Biochemist: The target is an ArsR family transcriptional regulator from Halobacteria: MSTTEPDAELDGDSKTDDRGDGGDEWDRESGLSELPPSAKLVYKVLEYEAPLTQEGIAAESRLCSRTVRYALGKLEEQDLISSRACLEDARQSKYQLVDPETP

The starting nanobody, numbered sequentially rather than by an antibody scheme, is: EVQLLESGGGLVQPGGSLRLSCAASGRTSSIKLAGWFRQAPGKGREFVATIMVFGGRTYYGDSVKGRFTISRDNSKNTAYLQMNSLRAEDTAVYYCAAARSPRITLGIPGNWNYWGQGTQVTVSS

In silico complex, binder last:
Amino acid sequence: MSTTEPDAELDGDSKTDDRGDGGDEWDRESGLSELPPSAKLVYKVLEYEAPLTQEGIAAESRLCSRTVRYALGKLEEQDLISSRACLEDARQSKYQLVDPETP
Amino acid sequence: EVQLLESGGGLVQPGGSLRLSCAASGRTSSIKLAGWFRQAPGKGREFVATIMVFGGRTYYGDSVKGRFTISRDNSKNTAYLQMNSLRAEDTAVYYCAAARSPRITLGIPGNWNYWGQGTQVTVSS
Repeated sequence: MSTTEPDAELDGDSKTDDRGDGGDEWDRESGLSELPPSAKLVYKVLEYEAPLTQEGIAAESRLCSRTVRYALGKLEEQDLISSRACLEDARQSKYQLVDPETP
Repeated sequence: EVQLLESGGGLVQPGGSLRLSCAASGRTSSIKLAGWFRQAPGKGREFVATIMVFGGRTYYGDSVKGRFTISRDNSKNTAYLQMNSLRAEDTAVYYCAAARSPRITLGIPGNWNYWGQGTQVTVSS
């Protein structure tokens, strides 16, 4: 019974730093500026602590489960994370940042 | 739909420095990677450097690590390659490249979607 709404975090950043004009996306695409705050946090957690399950992300980020799922969805839309089935429990996934293959 | 234009090439002495620019125009919002390749005479295109548009992480070819730095200027839709400690073997045509997916093998030119026309860098005494 979670009525905690991840959408509140999206609405709550209206006065913060991301005041882009919307006209020149490439110029302001330093990456994370388009993401909601929860997705930026999850990205940073994965940068340092990956790979993690959703539960591991919730523990490290101190976000609730619903907010973590929302954040992961936003990161997946941008092709910034990947996942694989957990060896210990195939119903769970472990998440990590996408990296290109170096030569 | 995306046009890339390099500038900043030229003649420089060994040990010198040069900064290349790559200006992007068109539908640039789809670009996930910006990078540089180079092609010396008689050789294939060699990966030099890339920057992830999202997150800003950078990757370098082994021959240029520690000497070259890739960066972006968010306000100008432009990527830069700062080349320091230049050597004769850095002589090449340098190409800007861009990709729509971060899930590529960087060293394979065919994985890159857009290319500039190239700018000549010559390192000679």

Structural biologist: The structures and binding effects, however plausible, are all computed rather than measured.

Biochemist: In the first round, what is the effect of the binder change Ser29Tyr on binding?

Structural biologist: Neutral, by prediction, so the starting sequence remains the working design. Neither residue makes a stable target contact from this CDR1 position. The backbone of binder Phe54 gains a hydrogen bond to target Tyr43, without evident benefit.

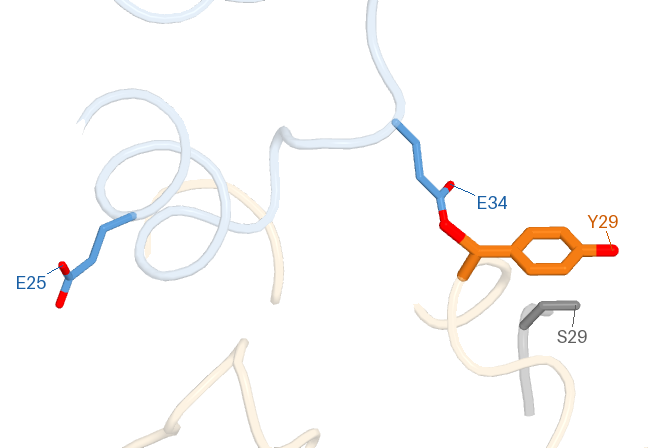
Ser29Tyr, with the old side chain gray, the new one orange, and target Glu25 and Glu34 blue. Each close-up shows one of several predicted models, with close polar atoms joined by dashes; some don't hold up in repeat predictions, and the text doesn't count them.

Biochemist: Is complex formation favoured or disfavoured by Ile104Leu?

Structural biologist: Neither; predicted binding is about the same, and Ile104 stays. Both versions of this CDR3 residue form a backbone-to-backbone hydrogen bond with target Glu101, which probably explains the tolerance. Binder Phe54 also gains packing and a backbone hydrogen bond with target Tyr43.

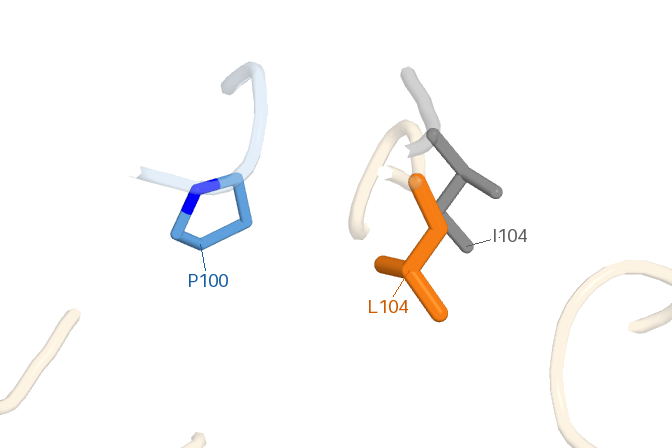
Ile104Leu beside target Pro100.

Biochemist: Does the Leu106Glu variant hold onto the target as well as before?

Structural biologist: No, it is predicted to hold on far less well. Leu106 in CDR3 rests against target Pro100 and Thr102 and bonds backbone to backbone with Glu101. With glutamate, no reliable binding arrangement emerges. A negative charge probably suits neither the nonpolar proline ring nor its acidic neighbour.

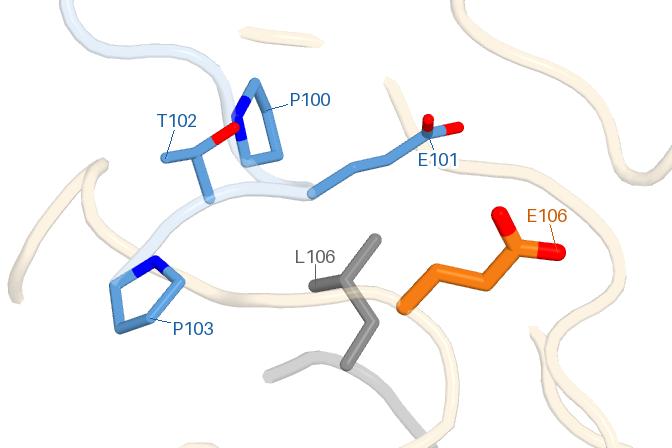
Leu106Glu with target Pro100, Glu101, Thr102 and Pro103.

Biochemist: Is Phe54Leu likely to gain or lose affinity?

Structural biologist: It is predicted to gain, and it joins the working design. Phe54 in CDR2 lies against target Gly31, Leu32, Gln78 and Leu80, and leucine keeps all but Gly31. Binder Lys32 also loses its hydrogen bond to target Gln78, and binder Arg103 its packing against target Asp79. These losses don't explain the gain, though a smaller hydrophobic side chain may fit better beside the target's leucines.

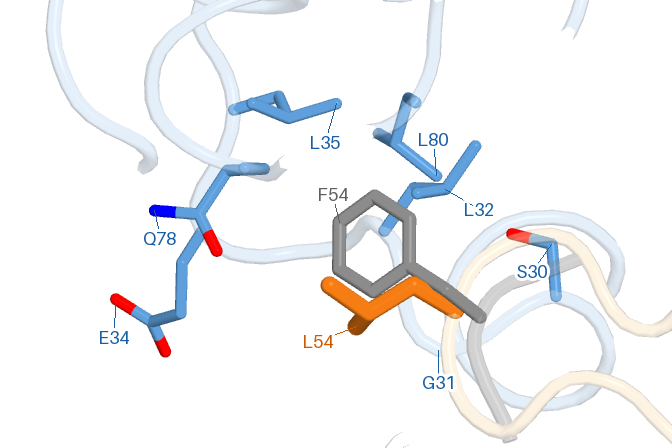
Phe54Leu among target residues including Gly31, Leu32, Gln78 and Leu80.

Biochemist: What does Arg103Leu do to binding?

Structural biologist: The predicted effect is strongly negative. Arg103 in CDR3 forms a salt bridge with target Asp79, hydrogen-bonds to the Ile81 backbone and leans on Val98. Leucine can supply neither polar interaction, which may be why the variant cannot be placed with confidence.

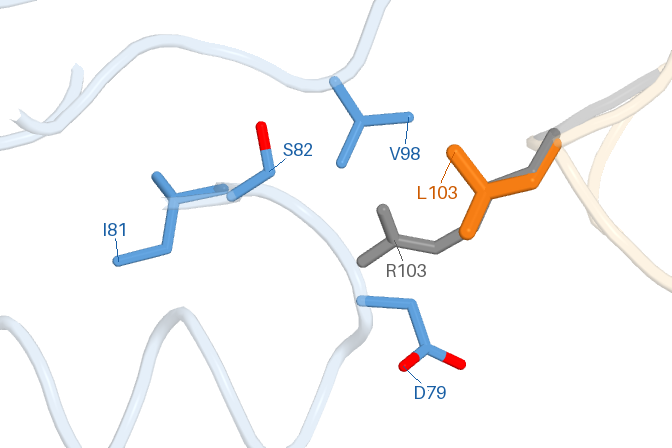
Arg103Leu with target Asp79, Ile81, Ser82 and Val98.

Biochemist: Does Arg103Glu favour or disfavour the complex?

Structural biologist: It strongly disfavours it in the prediction, leaving no convincing pose. Where arginine pairs with target Asp79, glutamate would bring like charges together, and it cannot donate a hydrogen bond to the target's Ile81 backbone.

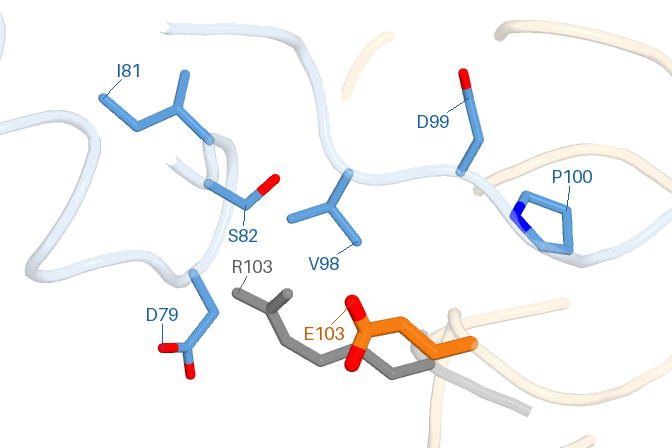
Arg103Glu near target Asp79, Ile81, Val98 and Asp99.

Biochemist: With Leu106Val, does the binder hold on as well as before?

Structural biologist: Yes, about as well, by prediction, so the working design keeps leucine. Leu106 at this stage contacts target Pro100, while valine contacts both Pro100 and Thr102 and preserves the backbone bond to Glu101. Binder Arg57 loses a hydrogen bond to the backbone of target Val98. Compared with glutamate, valine suggests that nonpolar character matters more here than exact size.

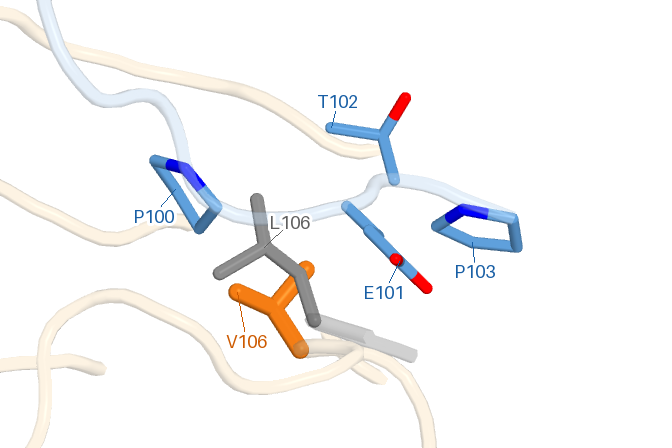
Leu106Val alongside target Pro100, Glu101, Thr102 and Pro103.

Biochemist: Would you expect Arg103Trp to gain or lose affinity?

Structural biologist: A large loss is expected, with no dependable structure for the complex. Tryptophan offers plenty of surface for target Val98, but it is uncharged and rigid, so it probably cannot replace arginine's links to target Asp79 and Ile81.

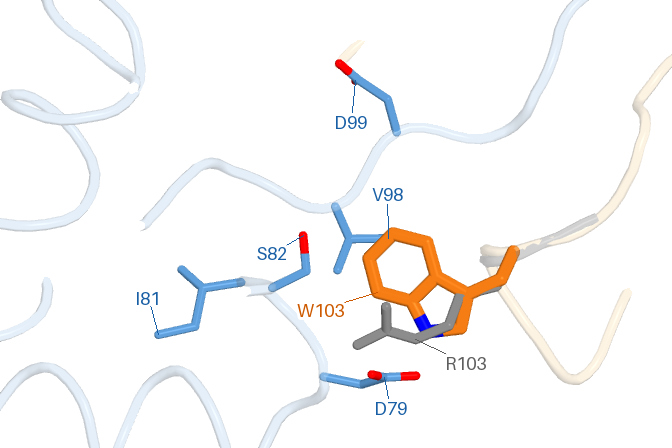
Arg103Trp laid onto the earlier design's pose, with target Asp79, Ile81, Ser82 and Val98.

Biochemist: How does Gly55Lys affect binding?

Structural biologist: Very negatively, in the prediction. Gly55 in CDR2 shares a backbone hydrogen bond with target Ser30, and the lysine variant has no clear binding position. A long side chain may crowd that close approach, or the loop may need backbone angles that glycine adopts most easily.

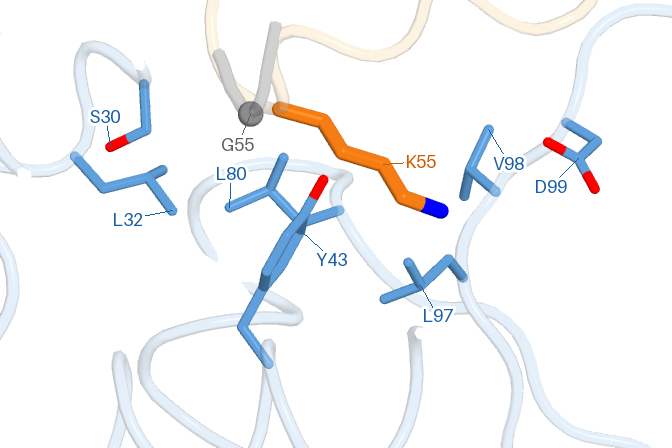
Gly55Lys laid onto the earlier design's pose, near target Ser30, Leu32, Tyr43 and Leu80.

Biochemist: Is the complex favoured or disfavoured by Gly107Arg?

Structural biologist: Disfavoured, as modelled, so glycine stays. Gly107 in CDR3 only grazes target Pro103, and arginine merely brushes Thr102. Meanwhile binder Arg103 loses its salt bridge to target Asp79, suggesting that the change disturbs the loop while adding little itself.

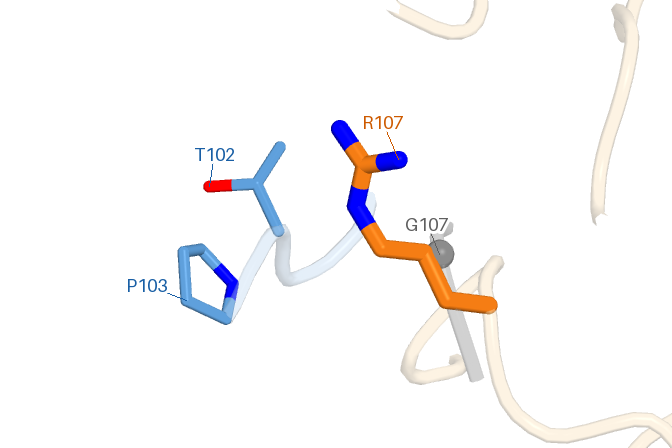
Gly107Arg beside target Thr102 and Pro103.

Biochemist: Does Met52Phe keep the binder's hold on the target?

Structural biologist: Yes, and the predicted hold is far better, so it joins Phe54Leu in the working design. Met52 in CDR2 hardly reaches target Val98 and Pro100, whereas phenylalanine sits against both, its broad ring plausibly covering this nonpolar patch. Binder Lys32 regains its hydrogen bond to target Gln78, and binder Arg103 adds a salt bridge to target Glu76 and a hydrogen bond to Ser82. Binder Arg57 does lose its salt bridge with target Asp99.

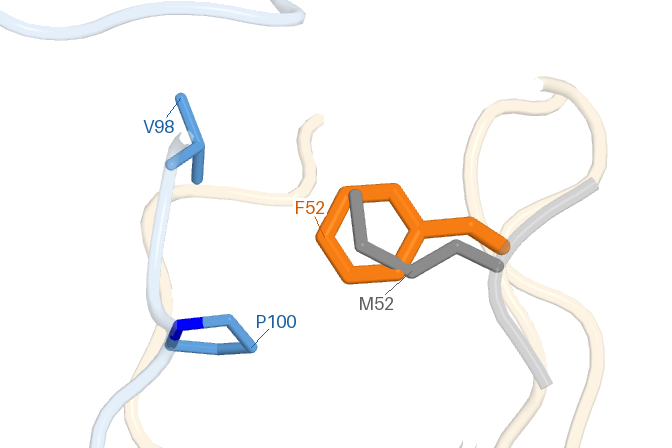
Met52Phe with target Val98 and Pro100.

Biochemist: Is affinity likely to rise or fall with Gly55Ser?

Structural biologist: It is predicted to fall sharply. Glycine's backbone bond to target Ser30 gives way to an uncertain pose. Since even small, neutral serine fares badly, lysine's length and charge are probably not the whole problem; any side chain may be unwelcome.

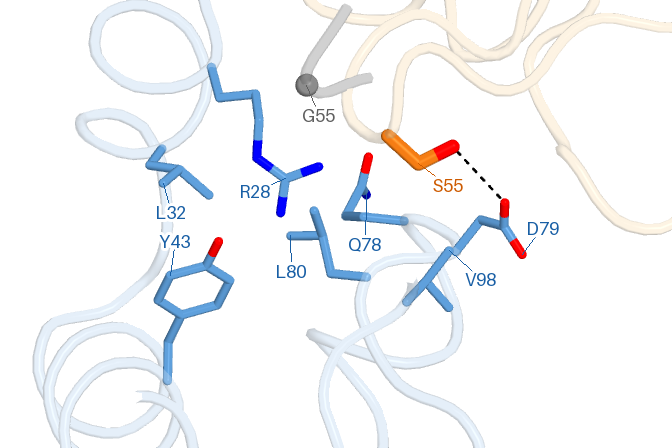
Gly55Ser with target residues including Arg28, Leu32, Tyr43 and Leu80.

Biochemist: What is the effect of Phe52His?

Structural biologist: Strongly negative, by prediction, so Phe52 stays. Phenylalanine covers target Val98 and Pro100, but histidine yields no trustworthy complex. Its ring is smaller and more polar, suggesting that this patch needs a broad hydrophobic surface rather than just any ring.

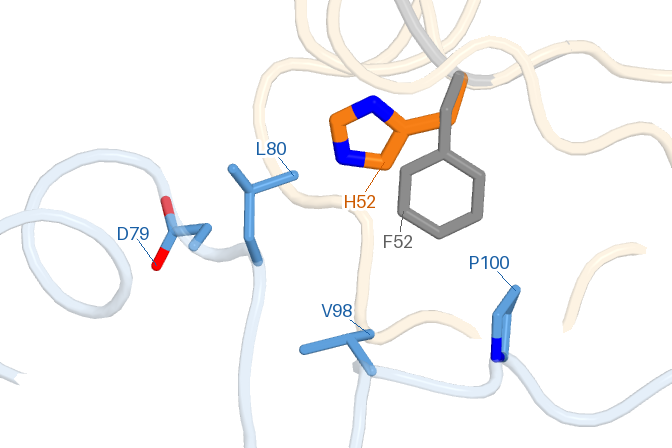
Phe52His laid onto the earlier design's pose, with target Asp79, Leu80, Val98 and Pro100.

Biochemist: Does Lys32Ser favour or disfavour complex formation?

Structural biologist: It is computed to disfavour it heavily. Binder Lys32 in CDR1 hydrogen-bonds to both the backbone and side chain of target Gln78. Serine, presumably too short, makes no lasting contact. Binder Arg103 also loses its links to target Glu76 and Ser82.

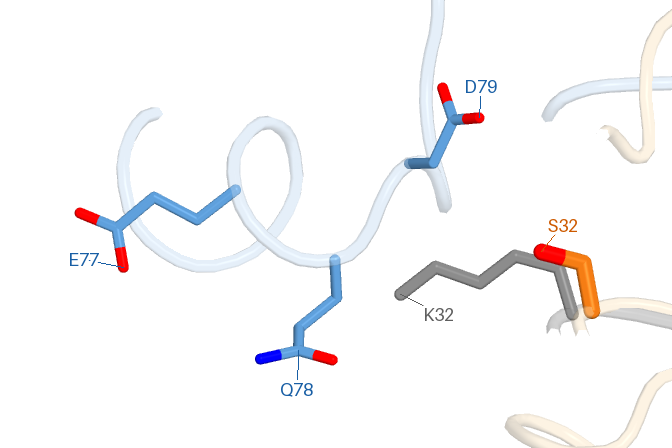
Lys32Ser near target Glu77, Gln78 and Asp79.

Biochemist: Does the Pro102Ile variant hold on as well as the working design?

Structural biologist: No, its predicted hold is much weaker. Pro102 in CDR3 nestles against target Asp79 and Val98, and isoleucine keeps only Val98. Binder Lys32 loses a hydrogen bond to target Gln78, and binder Arg103 lets go of target Glu76 and Ser82. A restored salt bridge from binder Arg57 to target Asp99 and new packing of binder Leu106 against target Pro103 don't compensate. Proline's rigidity may keep the loop in shape.

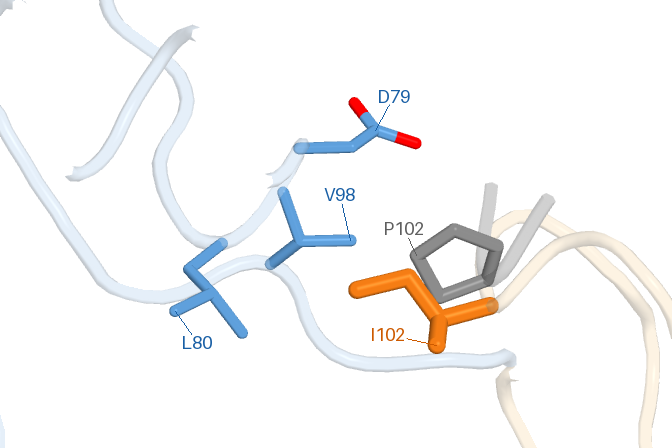
Pro102Ile with target Asp79, Leu80 and Val98.

Biochemist: Is Gly55Pro likely to gain affinity or lose it?

Structural biologist: It is expected to lose a great deal, and its placement is unresolved. Proline restricts the backbone and lacks an amide hydrogen, either of which could upset the bond glycine makes with target Ser30. Together with lysine and serine, it points to a need for glycine itself.

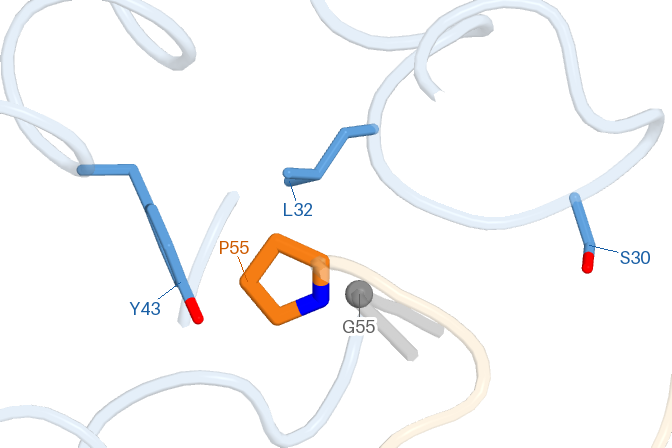
Gly55Pro near target Ser30, Leu32 and Tyr43.

Biochemist: What effect does Arg103His have on binding?

Structural biologist: A strongly negative one is predicted. Arginine now engages target Glu76, Asp79, Ile81, Ser82 and Val98, while histidine retains only the Val98 packing. Binder Arg57 also loses a hydrogen bond to target Tyr43. Like leucine, glutamate and tryptophan, histidine probably lacks the necessary combination of reach and positive charge.

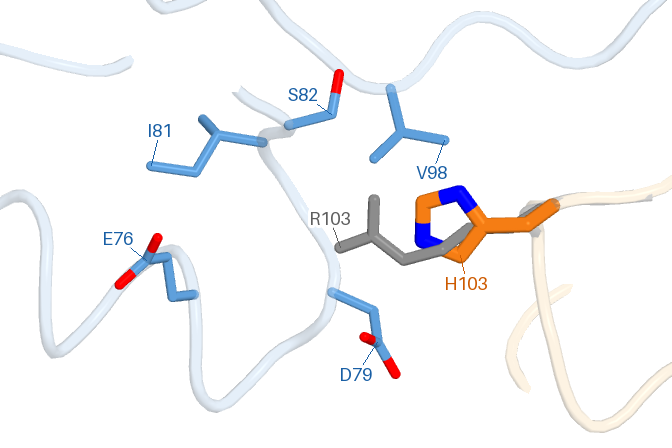
Arg103His with target Glu76, Asp79, Ile81, Ser82 and Val98.

Biochemist: Which design is best overall?

Structural biologist: Met52Phe/Phe54Leu, predicted to bind far better than the start, with moderate confidence in its modelled interface. Its sequence is: EVQLLESGGGLVQPGGSLRLSCAASGRTSSIKLAGWFRQAPGKGREFVATIFVLGGRTYYGDSVKGRFTISRDNSKNTAYLQMNSLRAEDTAVYYCAAARSPRITLGIPGNWNYWGQGTQVTVSS

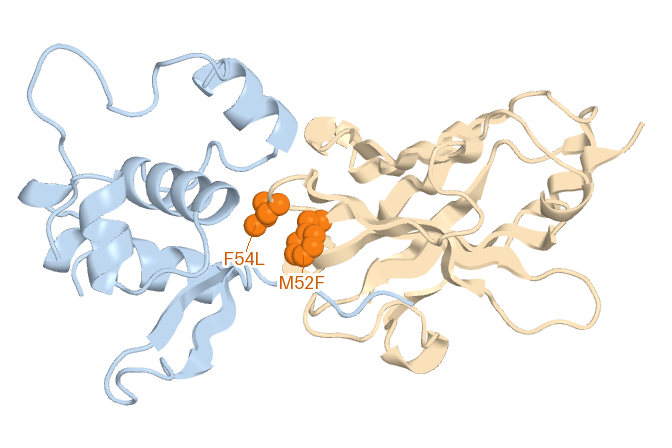
The whole complex, with the target pale blue, the binder pale orange and the Met52Phe/Phe54Leu side chains as orange spheres.

Biochemist: So what does this target want from a binder?

Structural biologist: The predictions favour well-fitted hydrophobic side chains: phenylalanine at binder position 52 over target Val98 and Pro100, leucine at 54 against target Gln78 and Leu80, and leucine or valine at 106 beside target Pro100. They also favour long, positive side chains, with binder Arg103 reaching target Glu76 and Asp79, and binder Lys32 reaching target Gln78.

Backbone shape appears to matter too. Binder Gly55 meets target Ser30, binder Pro102 probably braces CDR3, and binder positions 104 and 106 pair with the backbone of target Glu101. The binder's Phe47, Arg57, Tyr59 and Thr105 also make contacts, though no round tests them.

The predictions argue against replacing binder Gly55 or Arg103, shortening Lys32 to serine, swapping Pro102 for isoleucine, adding arginine at 107, or putting polar side chains at 52 or 106.